Engineer: The target is a polymerase beta nucleotidyltransferase domain-containing protein from Thermoprotei.

Target sequence: MESIDILKGKKLFHVTEDLKRRVLETLRRRLRRERRILIAIVFGGFIDSSFTRDVDVAVYLRDPRDIIEDYGYVEDLGRRLSIEIGLPVDIVVLNHALDSILNRALVHGKPIVVKDWRLYYGLRMLAIEQKKLFHRLYFSKNK

Starting minibinder: DDDDDDDAKAEMKQAIVDKFEELLEKVMDLLDERMRKELKNASPEDREKIREEYFRKAKRLRRYLFKQLLFSLDEVDRLQ

Predicted structure:
């Protein structure tokens, strides 16, 4: 199904500056309105590369629930955003994510919604410290 | 030299995979528990629909978690 494949991100998209600007503006506008979203960050290939298969968004939720309920929330939201944007949008919930996702998003991503700057900088500092600890624990020869 | 860095990255990746497998098992068990609760009060004609919805949800949730694993492994390769 070609239409389903387009929505599911098998297709490779060229990330022009115009596409990036339009997608980021749409995401900023839509995600700012979400009461449950305190922080939203775009990361991954859409930010880091000239070509990508999807748009990766990390969110930090107000009053997180369990991982299944919160996954359900962001899966539905991502599906609706994918339709509006015309590219697959994958949303990961930082409240439940693996520590390495925190590092990738908070250290290298582009924040597009920040409703609590103290929380954002605090999370970012923790991610940086975790990255330094991982490096020290496993790299003996380049110390 | 470079072999030591590769060994360190392999150890980090294995730790990440182990943590991911623990997370995946816990999440799948929780999802199964929720499905069983829903089946408990379902009519016989609705049970197969519920099981099918569960399998589709499980596939999407596995993909969601697996993508996090891939990002995590890629982050290790970005370390210097």
């Amino acid at each position: 199904m070609e239409s389903i494949d387009i929505l599911k991100g098998k297709k490779l998209f060229h990330v022009t500056e115009d596409l990036k600007r339009r997608v980021l503006e749409t995401l900023r506008r839509r995600l700012r309105r979400e009461r449950r979203i305190l922080i939203a960050i775009v990361f991954g290939g859409f930010i880091d590369s000239s070509f990508t298969r999807d748009v990766d968004v990390a969110v930090y939720l107000r009053d997180p629930r369990d991982i299944i309920e919160d996954y359900g929330y962001v899966e539905d939201l991502g599906r609706r955003l994918s339709i509006e944007i015309g590219l697959p949008v994958d949303i990961v919930v930082l409240n439940h994510a693996l520590d390495s996702i925190l590092n990738r998003a908070l250290v290298h991503g582009k924040p597009i919604v920040v409703k609590d700057w103290r929380l954002y900088y605090g999370l970012r500092m923790l991610a940086i410290e975790q990255k330094k600890l991982f490096h020290r624990l496993y790299f003996s020869k380049n110390k | 030299d470079d072999d030591d860095d590769d060994d360190a990255k392999a150890e980090m990746k294995q730790a990440i995979v182990d943590k991911f497998e623990e997370l995946l098992e816990k999440v799948m068990d929780l999802l199964d528990e929720r499905m069983r609760k829903e089946l408990k009060n379902a009519s016989p004609e609705d049970r197969e629909k519920i099981r099918e919805e569960y399998f589709r949800k499980a596939k999407r949730l596995r993909r969601y978690l697996f993508k996090q694993l891939l990002f995590s492994l890629d982050e290790v390769d970005r370390l210097q």

Analyst: Every structure and outcome here comes from computer prediction, with no binding measured.

Engineer: What happens when the first round gives the binder K9L, K67R, Q68D and L79F?

Analyst: Predicted binding is much weaker, and the model cannot place the variant reliably. Originally, Q68 lies against the target's V92 and I101 and hydrogen-bonds to its L98 backbone. A short, charged aspartate plausibly suits that greasy spot poorly, though any of the edits could contribute. The starting design remains the template, the best so far.

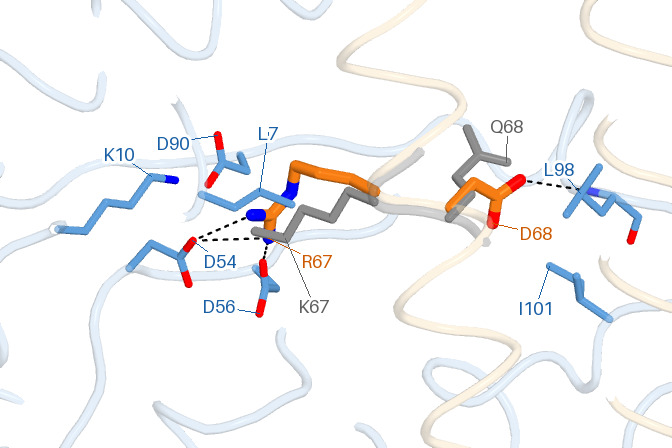
K67R and Q68D near target D54, D56, D90, L98 and I101, with old side chains gray, new ones orange and target residues blue. Here and below, any dashes link polar atoms that lie close in one sampled model; some don't hold up in repeat predictions, and the text doesn't count them.

Engineer: What about E11I with V27I?

Analyst: The pair ranks lower. Binder position 11 still rests on target Y138, and position 27 on target I67, so the contacts leave the drop unexplained.

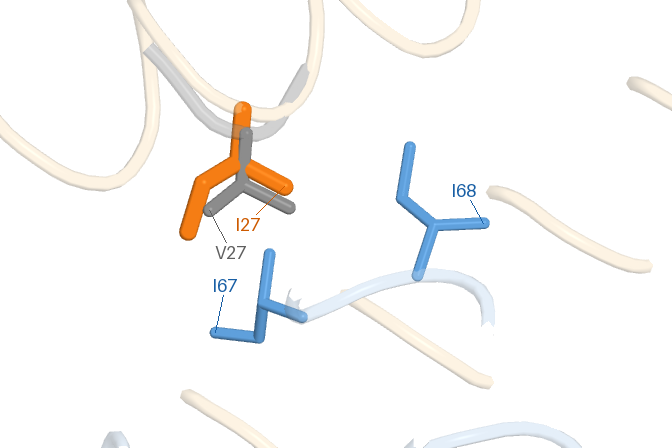
V27I beside target I67 and I68.

Engineer: And D1T with K67E?

Analyst: They are predicted to impair binding severely. Binder K67 forms salt bridges with the target's D54, D56 and D90, and glutamate loses them all. Position 1 has no lasting contact either way, so the likely cause is a negative charge facing an acidic cluster.

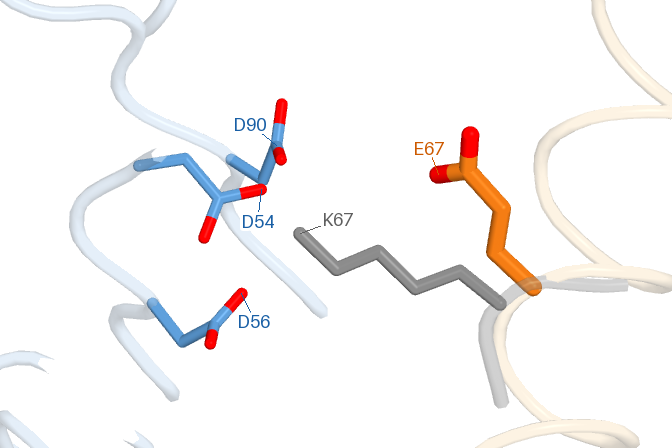
K67E with target D54, D56 and D90.

Engineer: How do S72G and D74Q fare?

Analyst: This variant far outperforms the template in silico and replaces it. The binder's second helix gives up a hydrogen bond to target S100 and a salt bridge to target R104, now only grazing both. Meanwhile, on its first helix, E11 pairs with target K141, I16 reaches target F134 and F20 meets target L98. Removing the serine side chain may let the binder settle differently, but neither edit is tested alone.

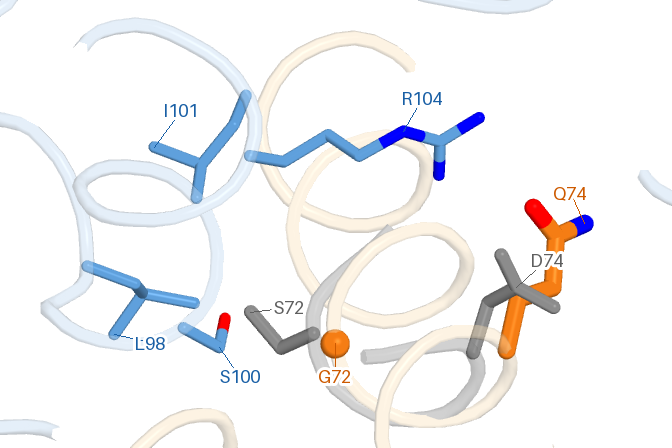
S72G and D74Q near target L98, S100, I101 and R104.

Engineer: What do R63W and K67Y do to that template?

Analyst: The result is far less likely to bind, by the model. W63 finds a new contact with target I4, but Y67 only brushes the target's L7, K8 and D90. Losing the lysine's salt bridges again seems the main cost, since a neutral ring cannot balance those aspartates.

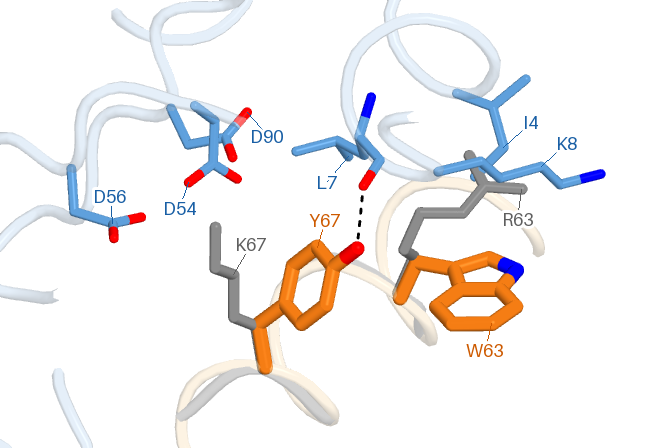
K67Y and R63W with target I4, L7, K8, D54, D56 and D90.

Engineer: Suppose the edits are R34N and R60F.

Analyst: Predicted binding weakens sharply. Binder R34 bridges to the target's D66 and E69 while lying on its I68; the shorter, neutral asparagine keeps just a trace of the I68 contact. F60 stays on target Y71 but loses the arginine's bridge to target E75. Both edits remove positive charge facing acids, which probably matters.

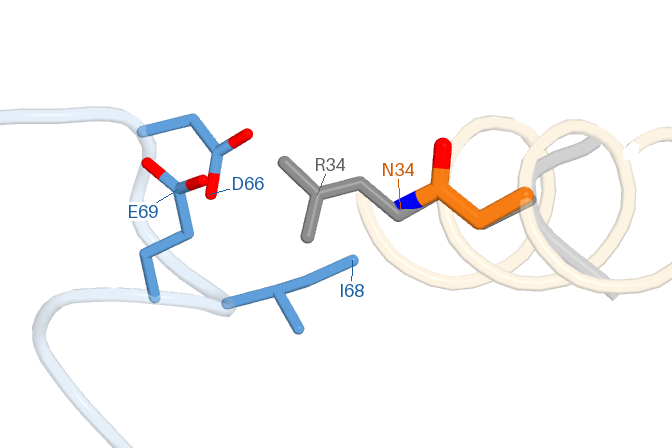
R34N near target D66, I68 and E69.

Engineer: Where do Y64L and G72N land?

Analyst: They rank far lower. Binder Y64 sits against the target's Y71 and V92 and hydrogen-bonds to its V93 backbone. Leucine, shorter and lacking a hydroxyl, keeps only Y71. N72 bonds to the backbone of target L102, but binder Q68 leaves target I101, suggesting that the helix sits differently.

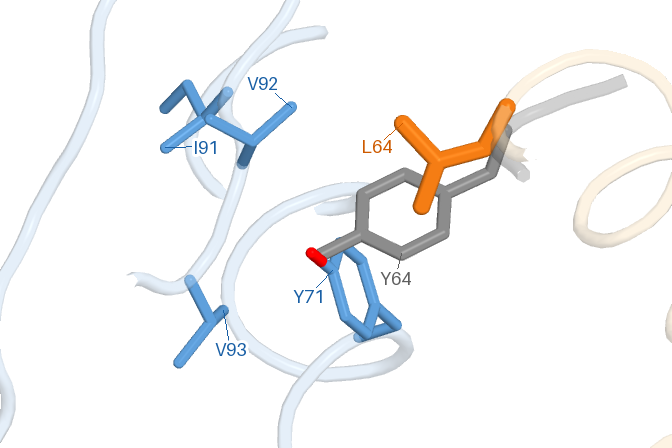
Y64L with target Y71, I91, V92 and V93.

Engineer: What comes of M12L and F71Q?

Analyst: The pair underperforms in silico. Binder M12 spans the target's F134, Y138 and F139, whereas leucine misses F139. Binder F71 touches the target's F43, D56, I101 and R104; glutamine keeps I101 and hydrogen-bonds to D56. Both give up packing, and this round cannot apportion the loss.

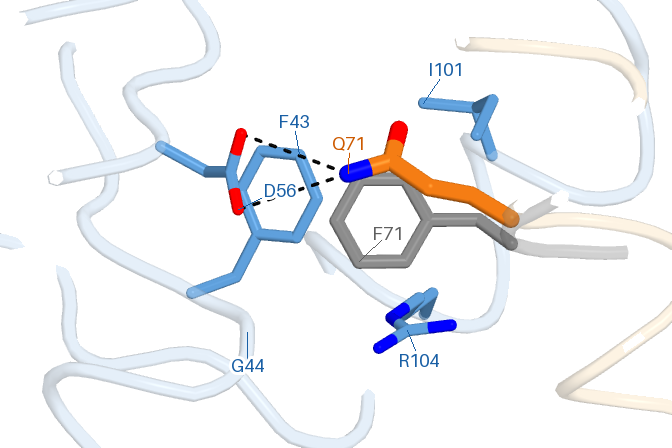
F71Q among target F43, G44, D56, I101 and R104.

Engineer: How about K19N, L23I, L69I and Q80T?

Analyst: Together they are predicted to impair binding. Around target L98, binder position 23 loosens its hold, F20 loses contact and N19 drifts out of touch, although I69 moves closer. T80 remains marginal. Poorer coverage of that hydrophobic loop residue may be responsible.

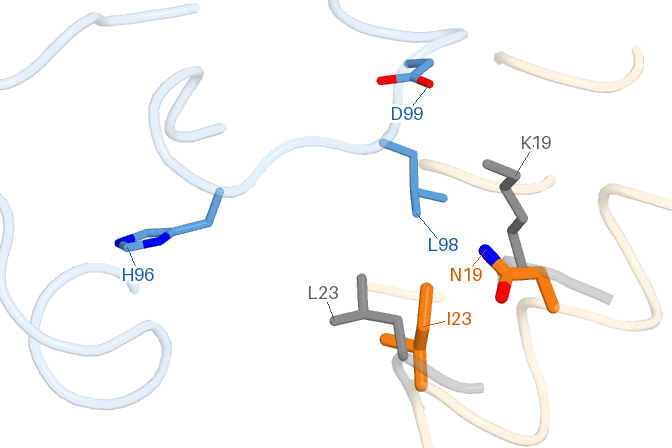
L23I and K19N near target H96, L98 and D99.

Engineer: And A8V with V27A?

Analyst: The ranking is about level, so the template stays. Binder V8 adds the target's Y138 and N142 to the alanine's F139 contact, and A27 still reaches target I67. Both seem tolerated, unless their effects cancel.

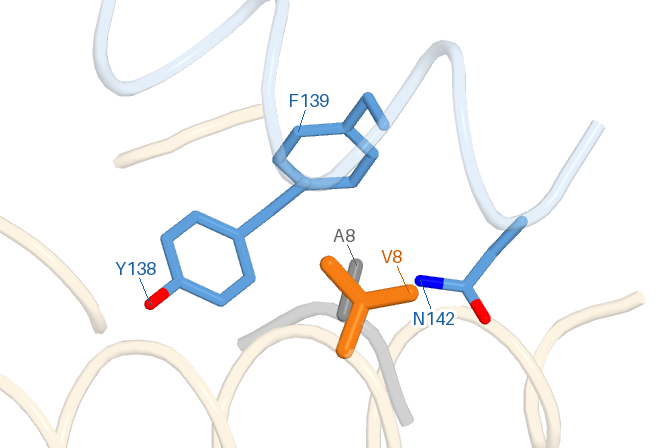
A8V against target Y138, F139 and N142.

Engineer: What follows from D5A, K9Y, M12W and Q80R?

Analyst: Predicted binding is essentially unchanged. Binder Y9 leans on target F139, and W12 adds target H135 to the methionine's aromatic partners. However, A5 eases off F139, R80 has no stable partner and binder I16 leaves target F134. The larger rings appear to fit without a net benefit.

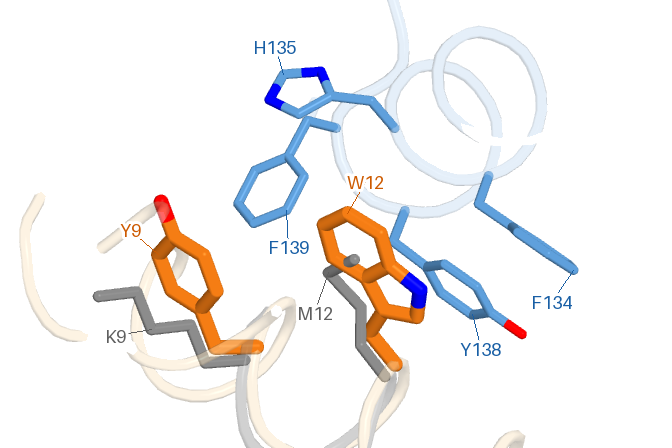
M12W and K9Y with target F134, H135, Y138 and F139.

Engineer: What is the effect of V27T and K57L?

Analyst: The variant ranks higher and becomes the template. Binder T27 keeps the valine's contact with target I67. K57 had no regular partner, while leucine lies on target Y71. That added hydrophobic packing is the likelier explanation, though the edits come together. The bridge from binder E11 to target K141 disappears, so it seems dispensable.

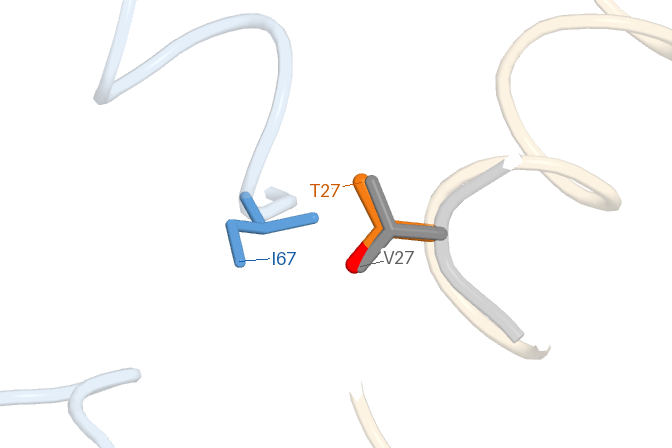
V27T beside target I67.

Engineer: How does the model treat E11M, K19L, F20I and E75M?

Analyst: Predicted binding is far weaker. Binder positions 11, 19 and 20 keep their partners, while M75 swaps a salt bridge with target K131 for packing on the target's S100, N103 and F134. Binder A15 and I16 both lose F134, so the methionine may be crowding out the first helix.

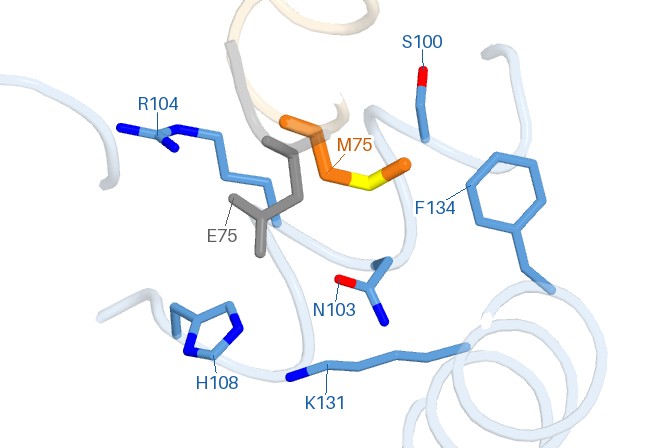
E75M among target S100, N103, R104, H108, K131 and F134.

Engineer: What about K19E, E33R, R34K and F71Q?

Analyst: This set is predicted to improve binding and is carried forward as the template. Where binder K19 only skimmed target L98, glutamate packs there and hydrogen-bonds to the backbone of target D99, despite their like charges. K34 bridges to the target's D66 and E69, where the arginine in this template reached only D66. Position 33 stays out of contact. Q71 again bonds to target D56, and now through backbone to target R104. F71Q ranked lower alongside M12L, so its own contribution is uncertain.

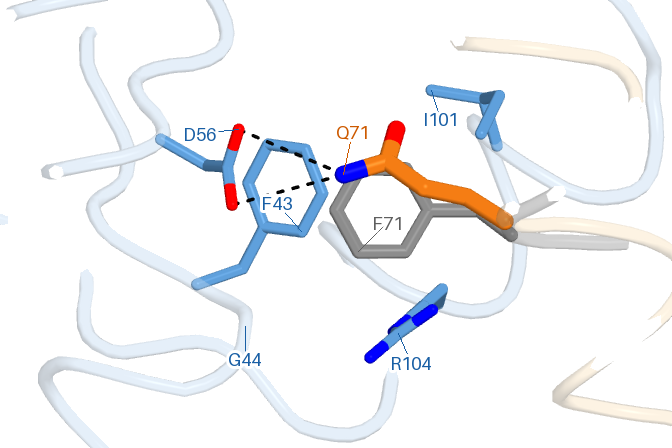
F71Q with target F43, G44, D56, I101 and R104.

Engineer: And if the binder takes E11L, F20L, K34S and Q68R?

Analyst: It underperforms badly in silico, with no trustworthy placement on the target. The edits remove the charges that pair with the target's K141, D66 and E69, shrink a side chain on its L98, and replace the glutamine nestled among its V92, A97, L98 and I101. Arginine may be too long and charged for that site, but the cause isn't isolated.

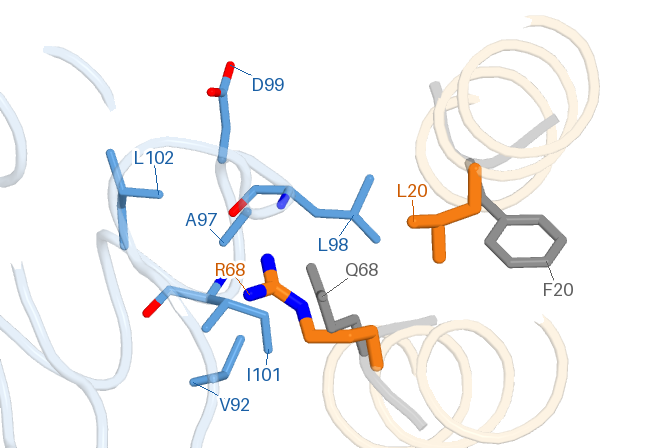
Q68R and F20L laid onto the template's pose, near target V92, A97, L98, D99, I101 and L102.

Engineer: What do E48A and K49D change?

Analyst: The design ranks about the same. Neither binder position engages the target before or after, which fits that indifference.

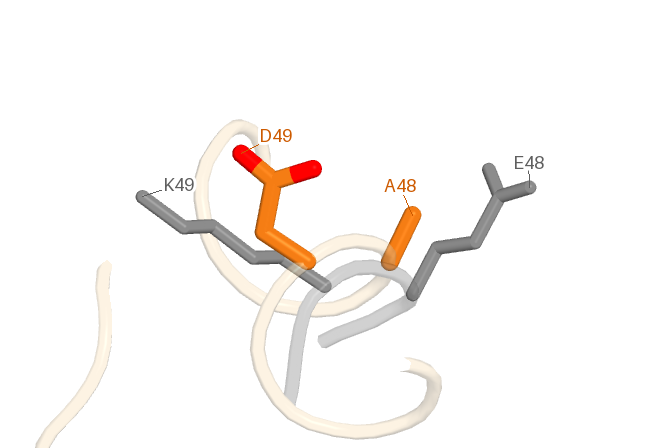
E48A and K49D, with no target residue close enough to draw.

Engineer: How do R60K and Q80N compare?

Analyst: They leave predicted binding about where it was. Binder K60 lies along target Y71 as arginine did, and N80, like glutamine, only grazes the target's H135 and F139. The template is kept.

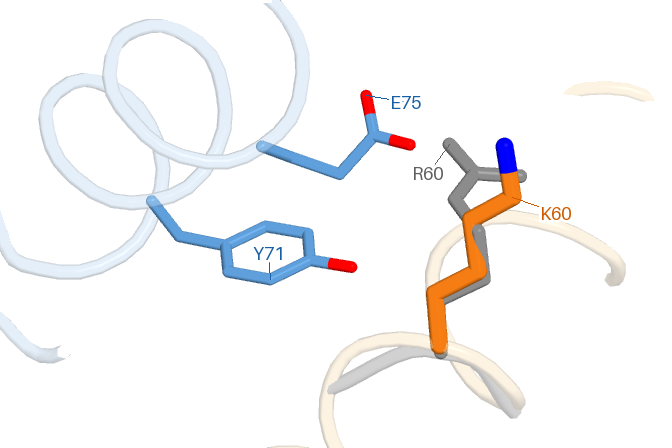
R60K near target Y71 and E75.

Engineer: What happens with L31F, R60H, E75A and L79Y?

Analyst: The variant is less likely to bind, by the model. Binder F31 retains target I68, H60 retains target Y71, and A75 settles on target R104. Y79 extends from the target's F139 to its K131, F134 and H135. These contacts don't account for the decline, and they show that touching more residues need not help.

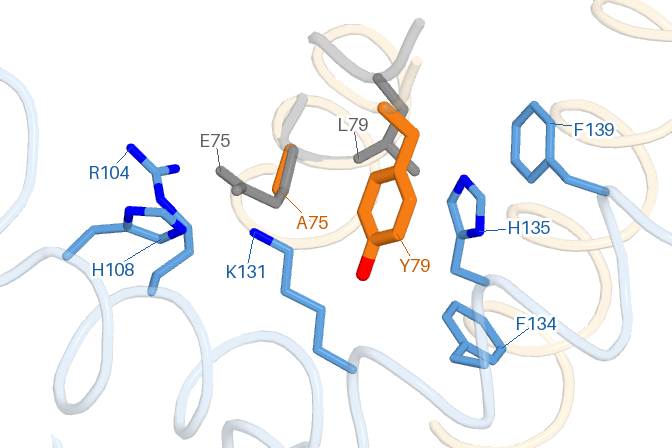
L79Y and E75A with target R104, H108, K131, F134, H135 and F139.

Engineer: And D5N, L23T, L65Y and L69F?

Analyst: They rank far lower, and the model finds no dependable binding arrangement. In the template, binder L23 packs between the target's I67 and L98, which L65 and L69 respectively just touch; D5 only brushes target F139. A smaller, polar residue at 23 and bulky rings nearby could disrupt the interface or the packing between the binder's helices.

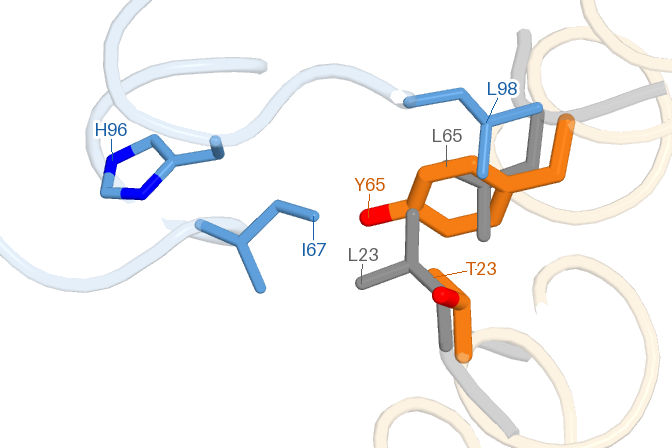
L23T and L65Y laid onto the template's pose, near target I67, H96 and L98.

Engineer: Which design is best overall?

Analyst: The template carrying K19E, V27T, E33R, R34K, K57L, F71Q, S72G and D74Q. It ranks far higher than the start, and its predicted interface is confident.

Final sequence: DDDDDDDAKAEMKQAIVDEFEELLEKTMDLLDRKMRKELKNASPEDREKIREEYFRLAKRLRRYLFKQLLQGLQEVDRLQ

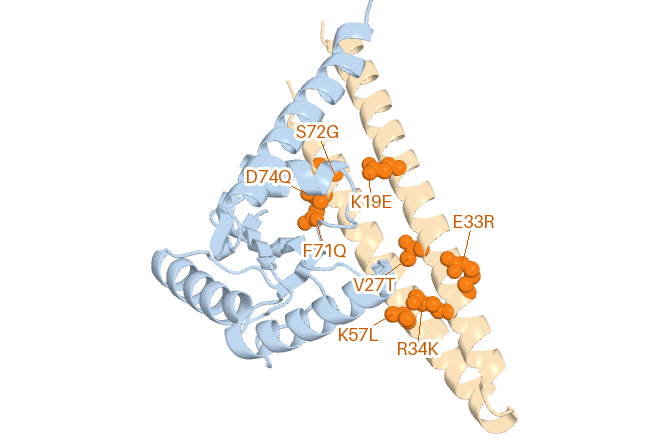
The whole final complex, with the target pale blue, the binder pale orange and side chains that differ from the start as orange spheres.

Engineer: So what does this target want from a binder?

Analyst: The predictions favor positive charge at two acidic sites: lysine at binder position 67 for the target's D54, D56 and D90, and lysine or arginine at 34 for its D66 and E69. Between them, they favor binder Y64 and Q68, which combine packing with hydrogen bonds to the target's backbone at V93 and L98.

The modelled interface also rests on hydrophobic side chains: binder F20 and L23 on target L98, L30 and L31 on target I68, L57 and L61 on target Y71, and M12 on the target's F134, Y138 and F139. Glycine at binder position 72 with glutamine at 74 accompanies the largest predicted gain, and E19 and Q71 add hydrogen bonds in the best design.

The predictions argue against removing the positive charge at binder positions 34 or 67, putting a charge at 68, replacing Y64 or L23, and adding bulk simply to gain contacts. Since every round combines edits, these preferences for single positions remain inferences.